Student: The target is phosphoribosylformylglycinamidine synthase subunit PurS from Armatimonadota, with this sequence: MARVKVTVTLKPALLDSQGKVVQSALTQLGYEGVDGVRIGKYVELTVPDSENIDAQVKEMCEKLLSNPVIEDYQFEVIR

The starting antibody Fv, each chain numbered sequentially, is: VH: EVQLQESGPGLVKPSETLSLTCTVSGDPGSKFRLNWIRQPPGRALEWMGYINELGFTSYSLSLRSRITISRDTSKNQYSLRLSSVTAADTAMYYCALDNLGDEIKDYWGQGTTVTVSS VL: DIVLTQSPSSLSASVGDRVTITCRASESVIYDGINLLHWFQQKPGKAPKLLIYLNSKLQSGVPSRFSGSGSGTDFTLTISSLQPEDFATYYCQQVDRLSYTFGQGTKLEIK

Co-folded model of the target and the binder:
């Protein structure tokens, strides 16, 4: 069995409304110079270890874990 | 820039397989979807399916049992196959590419007419 | 599959008129706070052209008289001052991970 860590974020050119809200809140709390707050999704899963695990995880991301029209994903496989 | 051109027979007999090729010139980028979209004469656009840069396909529910979209291993050519055609499959067929990079852009071929008739 | 219903199916208007076209989805098209809806223009004998993506964003080269509004299930394309080149058929499209759907189209004709 292998452990997979997936991170999904909006594409850089798209406005991150949640990130903007968090940035504004941090500024109100007195944290200066905070910029570029991005909020994403994090998914961990355990899958059977196989030669094609990278291709399977990419398929999961393309079909379910992200929407490639508006999101980017990255993942790490830990054996 | 990215250019798309559809090619294939303009006439297909009922019950046979419709087969079209989309030739892509230029750099489609590292993330994209190559779509097939059809339009019966005087009617609305109908999305048929796509294939992405990784070779993953997704098809419309209505066509799923009859459609195959594939990539030619000689590259930058994409095929549409639609089996068991009837007169209802008579349409203009487009290939269209969604660039899914930093800037969302679409590219369309000029379309090719396919008539299903005996 | 999500069904998109456009209204009206056709309309006639004069140059300079303000025009609105609606698109209603059978279920919400919001994904992570973003409306996954595009608007296309198609002239006779030509391939469709993307006008507005993600409901409100203007595609490069599209005049600012075009705008999109709405959210969730109800969307509107507005042309603020109709020009001669705007007479065409307009389609909404939803974009999902696994499927796209087009509305049935709205034909805009010169009066």
């Amino acid at each position: 069995m292998a452990r997979v860590k997936v991170t999904v974020t909006l594409k850089p050119a798209l406005l991150d409304s949640q990130g903007k809200v968090v940035q504004s809140a941090l500024t109100q709390l007195g944290y200066e110079g905070v910029d570029g707050v991005r909020i994403g999704k994090y998914v961990e899963l355990t899958v059977p270890d196989s030669e094609n695990i990278d291709a399977q995880v990419k398929e999961m991301c393309e079909k379910l874990l992200s929407n490639p029209v508006i999101e980017d994903y990255q993942f790490e496989v830990i054996r | 820039e990215v250019q798309l051109q559809e090619s294939g027979p303009g006439l297909v007999k009922p019950s046979e397989t419709l087969s079209l090729t989309c030739t892509v010139s230029g750099d489609p980028g590292s993330k994209f979807r190559l779509n097939w979209i059809r339009q019966p004469p005087g009617r609305a656009l109908e999305w048929m399916g796509y294939i992405n840069e990784l070779g993953f396909t997704s098809y419309s529910l209505s066509l799923r049992s009859r459609i195959t979209i594939s990539r030619d291993t000689s590259k930058n050519q994409y095929s549409l196959r639609l089996s068991s055609v009837t007169a209802a499959d008579t349409a203009m067929y487009y290939c269209a590419l969604d660039n899914l990079g930093d800037e969302i852009k679409d590219y369309w071929g000029q379309g090719t007419t396919v008539t299903v008739s005996s | 599959d999500i069904v998109l219903t456009q209204s009206p199916s056709s309309l006639s208007a004069s140059v300079g008129d303000r025009v609105t076209i609606t698109c209603r989805a059978s279920e919400s098209v919001i994904y992570d706070g973003i409306n996954l809806l595009h608007w296309f223009q198609q002239k006779p004998g030509k391939a469709p052209k993307l006008l507005i993506y993600l409901n409100s964003k203007l595609q490069s080269g599209v005049p600012s008289r075009f705008s999109g509004s709405g959210s969730g299930t109800d969307f509107t394309l507005t042309i603020s001052s109709l020009q001669p080149e705007d007479f065409a058929t307009y389609y909404c499209q939803q974009v999902d991970r696994l499927s796209y759907t087009f509305g049935q189209g709205t034909k805009l004709e010169i009066k």

Tutor: All structures and binding effects discussed here are inferred by computation, not observed in experiments.

Student: What does heavy p.Leu54Asp + heavy p.Asp98Leu do?

Tutor: Computed binding stays about level, so the start remains the running best. In CDR-H2, heavy Leu54 lies against target Lys58 and Glu62, whereas Asp forms a salt bridge with Lys58. Heavy position 98 has no consistent contact either way. Elsewhere, heavy Lys31 loses its salt bridge to target Glu62 and heavy Leu100 its backbone hydrogen bond to target Lys11, so gains and losses may cancel.

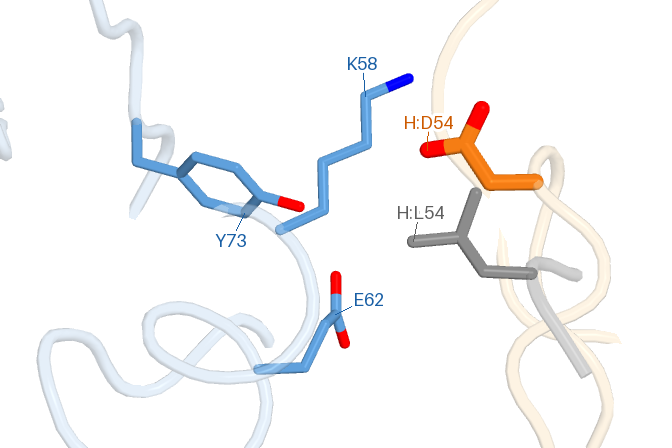
Heavy p.Leu54Asp near target Lys58, Glu62 and Tyr73, with the old side chain gray, the new one orange and target residues blue. These views use one predicted model apiece and draw its polar contacts as dashes; the description keeps to bonds found in a majority of the models.

Student: And heavy p.Lys31Phe + light p.Asp32Trp?

Tutor: It scores far below the running best. Two salt bridges, heavy Lys31 to target Glu62 and light Asp32 to target Lys41, are given up for bulky aromatics. These may suit such charged surroundings poorly, but the mutant has no reliable pose in which to check.

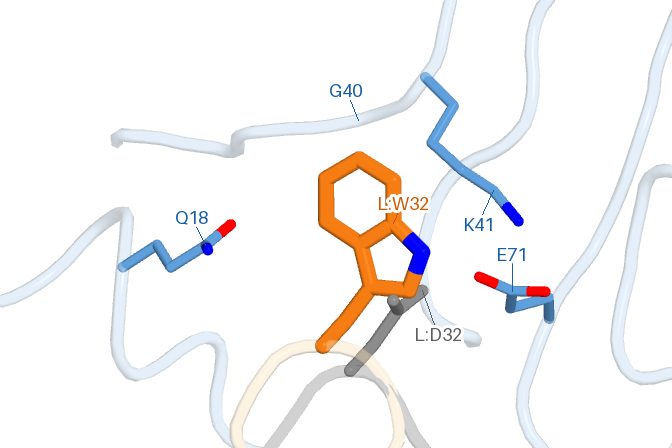
Light p.Asp32Trp with target Gln18, Lys41 and Glu71.

Student: What about heavy p.Arg33Glu + light p.Ile34Gln?

Tutor: The predicted effect is strongly negative. Heavy Arg33 only grazes target Pro68 and Val69, while light Ile34 in CDR-L1 rests on target Leu10 and Ile70. Reversing the charge or putting a polar amide on that hydrophobic patch could be responsible; the mutant cannot be placed with confidence.

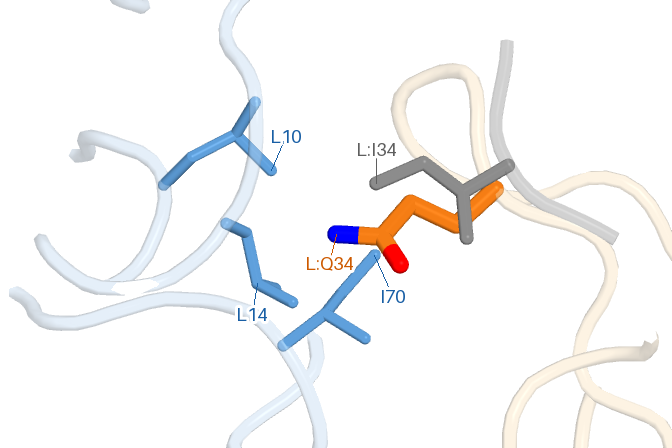
Light p.Ile34Gln, overlaid on the earlier design's pose, with target Leu10, Leu14 and Ile70.

Student: How does light p.Asp32His + light p.Tyr100Val fare?

Tutor: Computed binding is essentially unchanged. Light His32 leans on target Lys41 without the salt bridge, but also removes a negative charge near target Glu71, plausibly an even trade. Neither Tyr nor Val at light position 100 holds a contact.

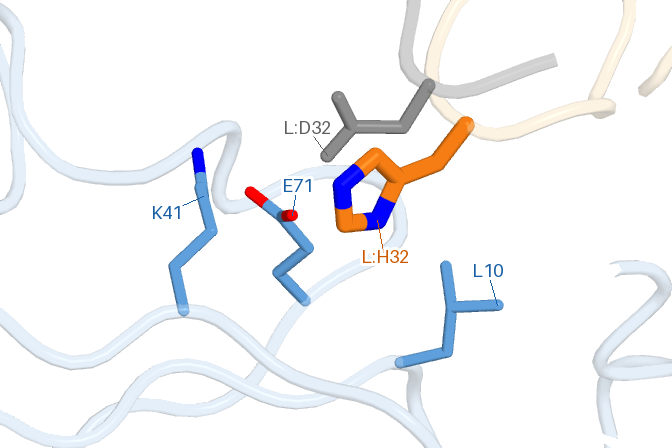
Light p.Asp32His with target Leu10, Lys41 and Glu71.

Student: Next is heavy p.Phe56Trp + light p.Tyr31Arg.

Tutor: Computed binding goes down. Light Tyr31 hydrogen-bonds to target Lys41, Glu71 and the Asn67 backbone, and lies against Ile70; heavy Phe56 just brushes target Glu59. Arg might be repelled by Lys41, or Trp might be too large, but the new pose is too uncertain to tell.

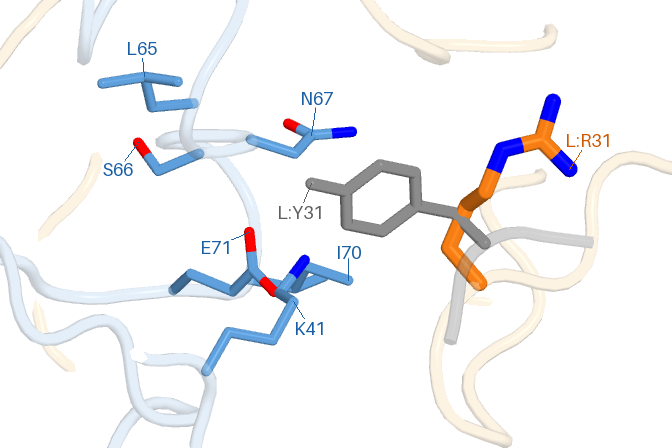
Light p.Tyr31Arg with target Lys41, Asn67, Ile70 and Glu71.

Student: What happens with heavy p.Asn52Arg + light p.Leu98Ala?

Tutor: This mutant scores below the running best. Heavy Asn52 hydrogen-bonds to target Glu62, and light Leu98 sits against target Lys63. Arg complements glutamate in charge but may be too long here, while Ala offers less packing surface. With no dependable pose, both explanations are tentative.

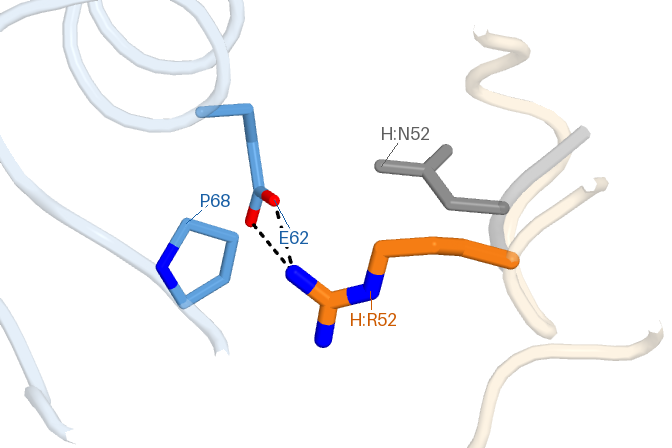
Heavy p.Asn52Arg with target Glu62 and Pro68.

Student: And heavy p.Phe56Ile alone?

Tutor: Computed binding goes up, making this the running best. Where Phe hardly reaches target Glu59, Ile settles against Glu59, Glu62 and Lys63 on the target helix. Charged residues have hydrocarbon stems, and a compact branched side chain probably fits them better than a flat ring.

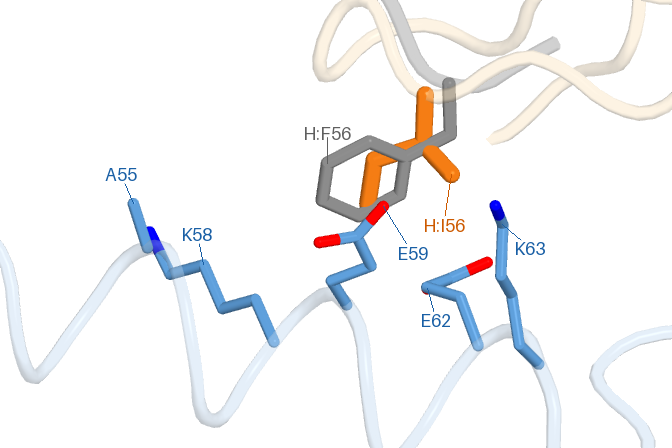
Heavy p.Phe56Ile with target Lys58, Glu59, Glu62 and Lys63.

Student: What follows from heavy p.Lys31Ala + light p.Asp32Thr?

Tutor: The predicted effect is negative. Heavy Ala31 cannot pair with target Glu62, and light Thr32 trades the bridge to target Lys41 for glancing contacts. Heavy Leu100 also leaves target Pro68, and light Arg97 leaves target Leu64 and Ser66. Removing both charge pairs together may loosen the wider interface.

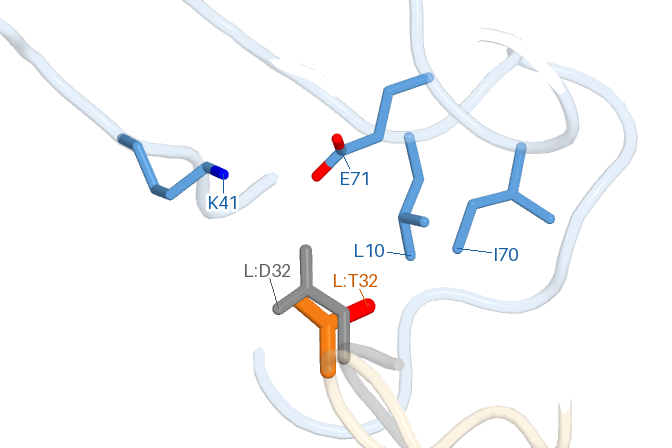
Light p.Asp32Thr with target Leu10, Lys41, Ile70 and Glu71.

Student: What does light p.Tyr100Thr do?

Tutor: It scores about even with the running best, which stays. This CDR-L3 Tyr only skims target Val69 and Thr makes no lasting contact, so the ring seems to contribute little.

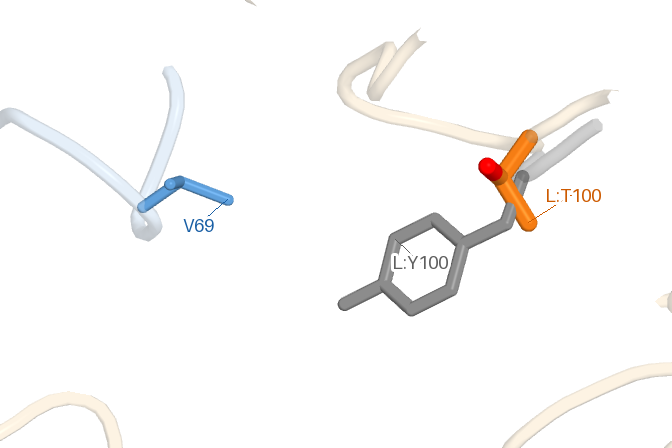
Light p.Tyr100Thr with target Val69.

Student: And heavy p.Thr57Gln?

Tutor: The predicted effect is neutral, and it is not kept. Thr and Gln both make only marginal contact with target Lys63, so the longer side chain apparently finds nothing new.

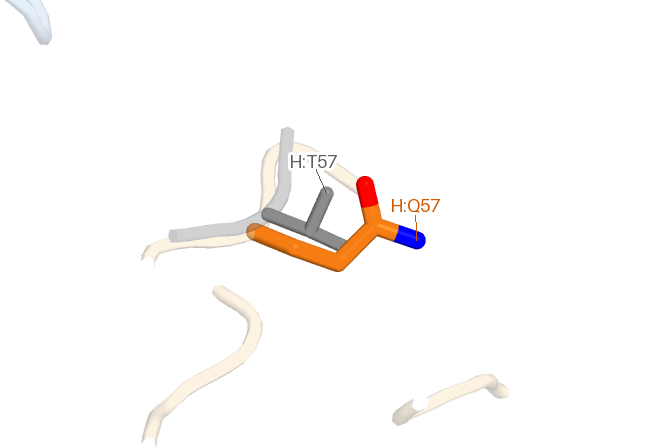
Heavy p.Thr57Gln, with no target residue near enough to draw.

Student: How about heavy p.Leu54Asp + light p.Tyr100Leu?

Tutor: This mutant scores above the running best and replaces it. Heavy Asp54 again exchanges packing for a salt bridge to target Lys58; light Leu100 has no stable contact. Target Glu62 loses heavy Lys31 but gains a salt bridge from heavy Arg33 and a hydrogen bond from heavy Tyr50, and heavy Glu53's like charge is no longer close. That rearrangement may explain the gain. Asp54 brought no net change earlier, with a different partner mutation and without heavy Ile56, so it cannot take sole credit.

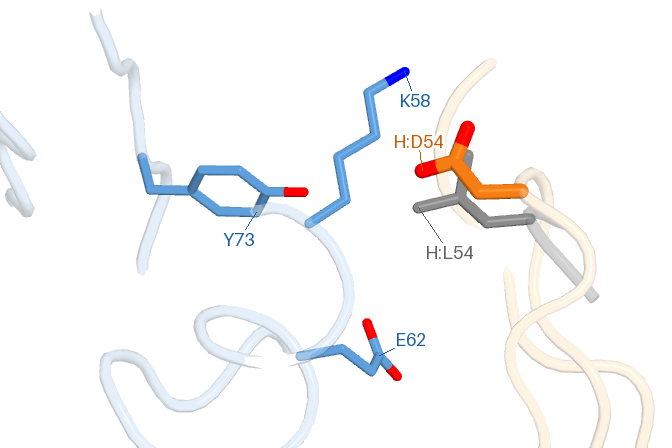
Heavy p.Leu54Asp with target Lys58, Glu62 and Tyr73.

Student: What about heavy p.Tyr50Phe + light p.Tyr31Phe?

Tutor: Computed binding goes down. Each mutation removes a hydroxyl. Heavy Phe50 loses target Glu62, while light Phe31 still packs against target Asn67 and Ile70 but cannot hydrogen-bond to Lys41 or Glu71. Target Glu62 also switches from heavy Arg33 back to heavy Lys31, with heavy Glu53 and Asp54 unfavorably near. At least one hydroxyl seems to matter.

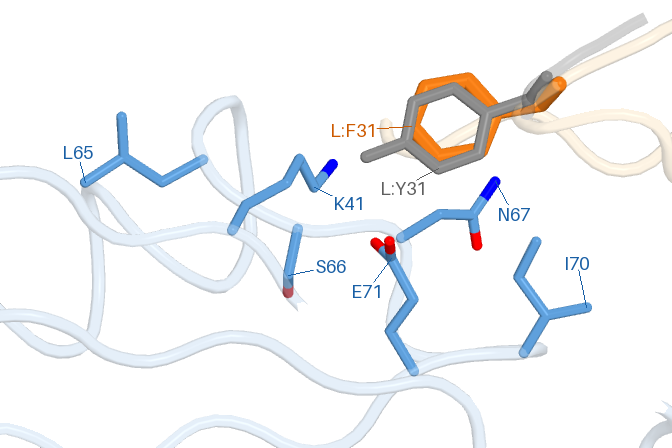
Light p.Tyr31Phe with target Lys41, Asn67, Ile70 and Glu71.

Student: And heavy p.Thr57Trp?

Tutor: The predicted effect is negative. In the running best, heavy Thr57 makes a backbone hydrogen bond to target Lys63, and Trp keeps it. However, heavy Tyr50 and Asn52 stop packing against target Glu62. Since Gln was tolerated, the bulky ring may be disturbing its neighbors.

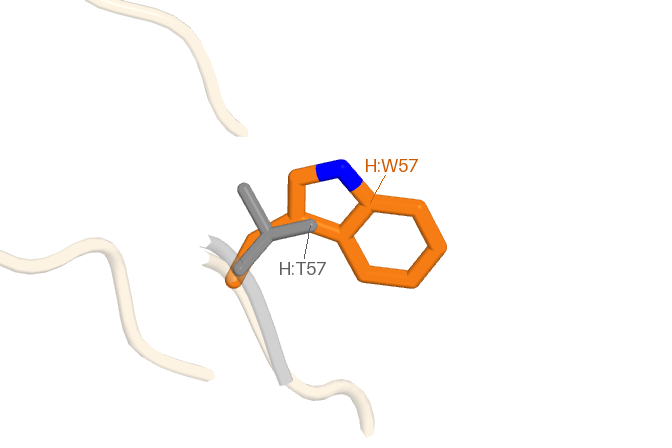
Heavy p.Thr57Trp, with no target residue within drawing range.

Student: What does heavy p.Ile56Asn + light p.Ile34Leu give?

Tutor: Computed binding goes down sharply. Heavy Ile56 now covers target Lys58, Glu59 and Glu62, but Asn retains only Glu59. Heavy Arg33 and Tyr50 lose target Glu62, which again lies near heavy Lys31, Glu53 and Asp54. Light Leu34 touches target Ile70 as Ile did. The contacts point toward the polar Asn, though the two mutations are not separated.

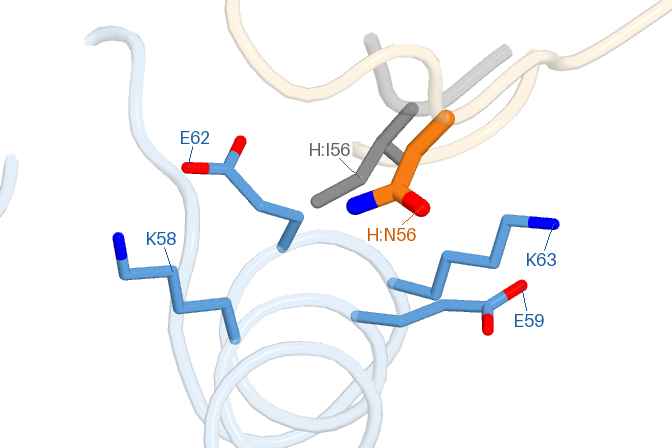
Heavy p.Ile56Asn with target Lys58, Glu59, Glu62 and Lys63.

Student: How does light p.Tyr31Gln + light p.Arg97Lys fare?

Tutor: The predicted effect is positive, and it becomes the running best. Light Gln31 keeps the packing on target Ile70 and the hydrogen bond to Glu71, a bond Phe could not make, but lets go of Lys41 and Asn67. Light Lys97 loses Arg's contacts with target Lys63, Leu64, Ser66 and Asn67, while light Ile34 gains target Leu14. With so much lost, the contacts do not readily explain the improvement.

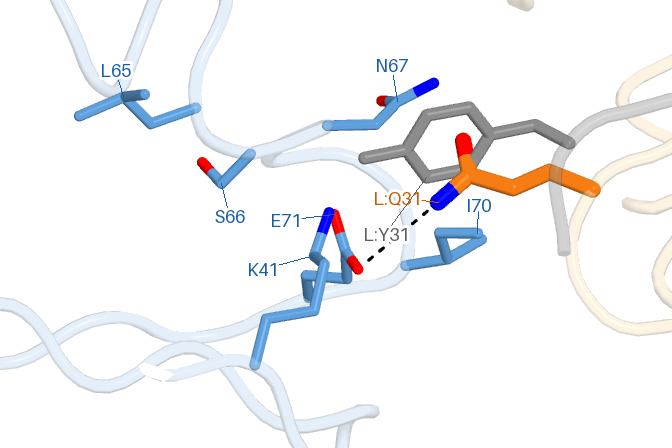
Light p.Tyr31Gln with target Lys41, Asn67, Ile70 and Glu71.

Student: And heavy p.Arg33Ser + light p.Asp32Pro?

Tutor: It scores well below the running best, a large drop. Heavy Ser33 loses the salt bridge to target Glu62. Light Asp32 by now only places a like charge near target Glu71; Pro removes that and grazes target Ser17, but light Gln31 loses its hydrogen bond to Glu71. The missing bridge, a CDR-L1 reshaped by proline, or both could be the cause.

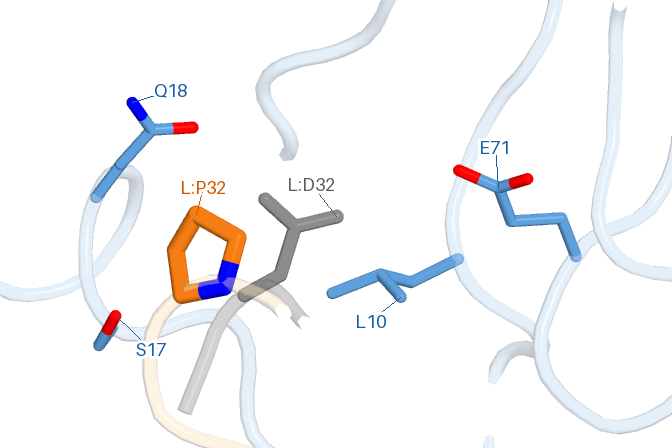
Light p.Asp32Pro with target Leu10, Ser17, Gln18 and Glu71.

Student: Which design is best overall?

Tutor: The one carrying heavy p.Leu54Asp + heavy p.Phe56Ile + light p.Tyr31Gln + light p.Arg97Lys + light p.Tyr100Leu. It scores far above the start, and its interface is predicted with confidence.

Its sequence is: VH: EVQLQESGPGLVKPSETLSLTCTVSGDPGSKFRLNWIRQPPGRALEWMGYINEDGITSYSLSLRSRITISRDTSKNQYSLRLSSVTAADTAMYYCALDNLGDEIKDYWGQGTTVTVSS VL: DIVLTQSPSSLSASVGDRVTITCRASESVIQDGINLLHWFQQKPGKAPKLLIYLNSKLQSGVPSRFSGSGSGTDFTLTISSLQPEDFATYYCQQVDKLSLTFGQGTKLEIK

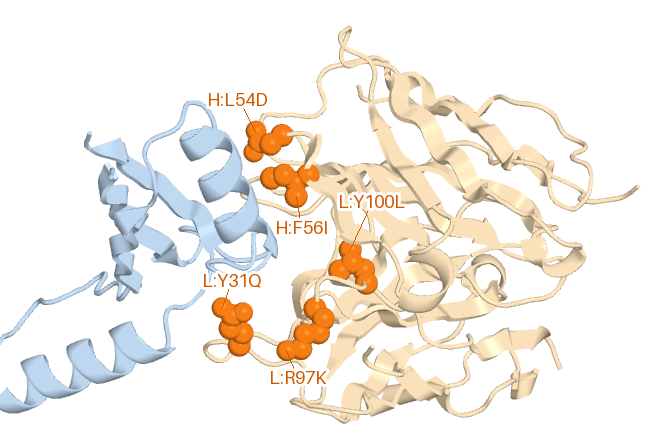
The whole final complex, with the target pale blue, the binder pale orange and side chains that differ from the start as orange spheres.

Student: So what does this target want from a binder?

Tutor: On the target helix, the predictions favor surrounding Glu62 with a positive charge at heavy 33 and hydrogen-bonding side chains at heavy 50 and 52, as Arg, Tyr and Asn provide. Heavy Asp54 pairs with target Lys58. Heavy 56 favors a branched hydrophobic residue, and Ile there is the only gain traced to a single mutation. Heavy 57 binds target Lys63 through its backbone, so a modest side chain suffices.

On the target's hydrophobic patch, they favor aliphatic residues: light Ile34 on Leu10, Leu14 and Ile70, light Leu36 and Leu54 also on Ile70, light Val95 on Val69, and heavy Leu100 on Pro68 and Val69. Light 31 seems best with an uncharged side chain that hydrogen-bonds to target Glu71, while light 100 appears tolerant.

The predictions disfavor Trp at heavy 57. Less certainly, because these mutations came in pairs, they argue against removing the charge of heavy Arg33 or the hydroxyl of heavy Tyr50, against polar residues at heavy 56 or light 34, and against Trp or Pro at light 32.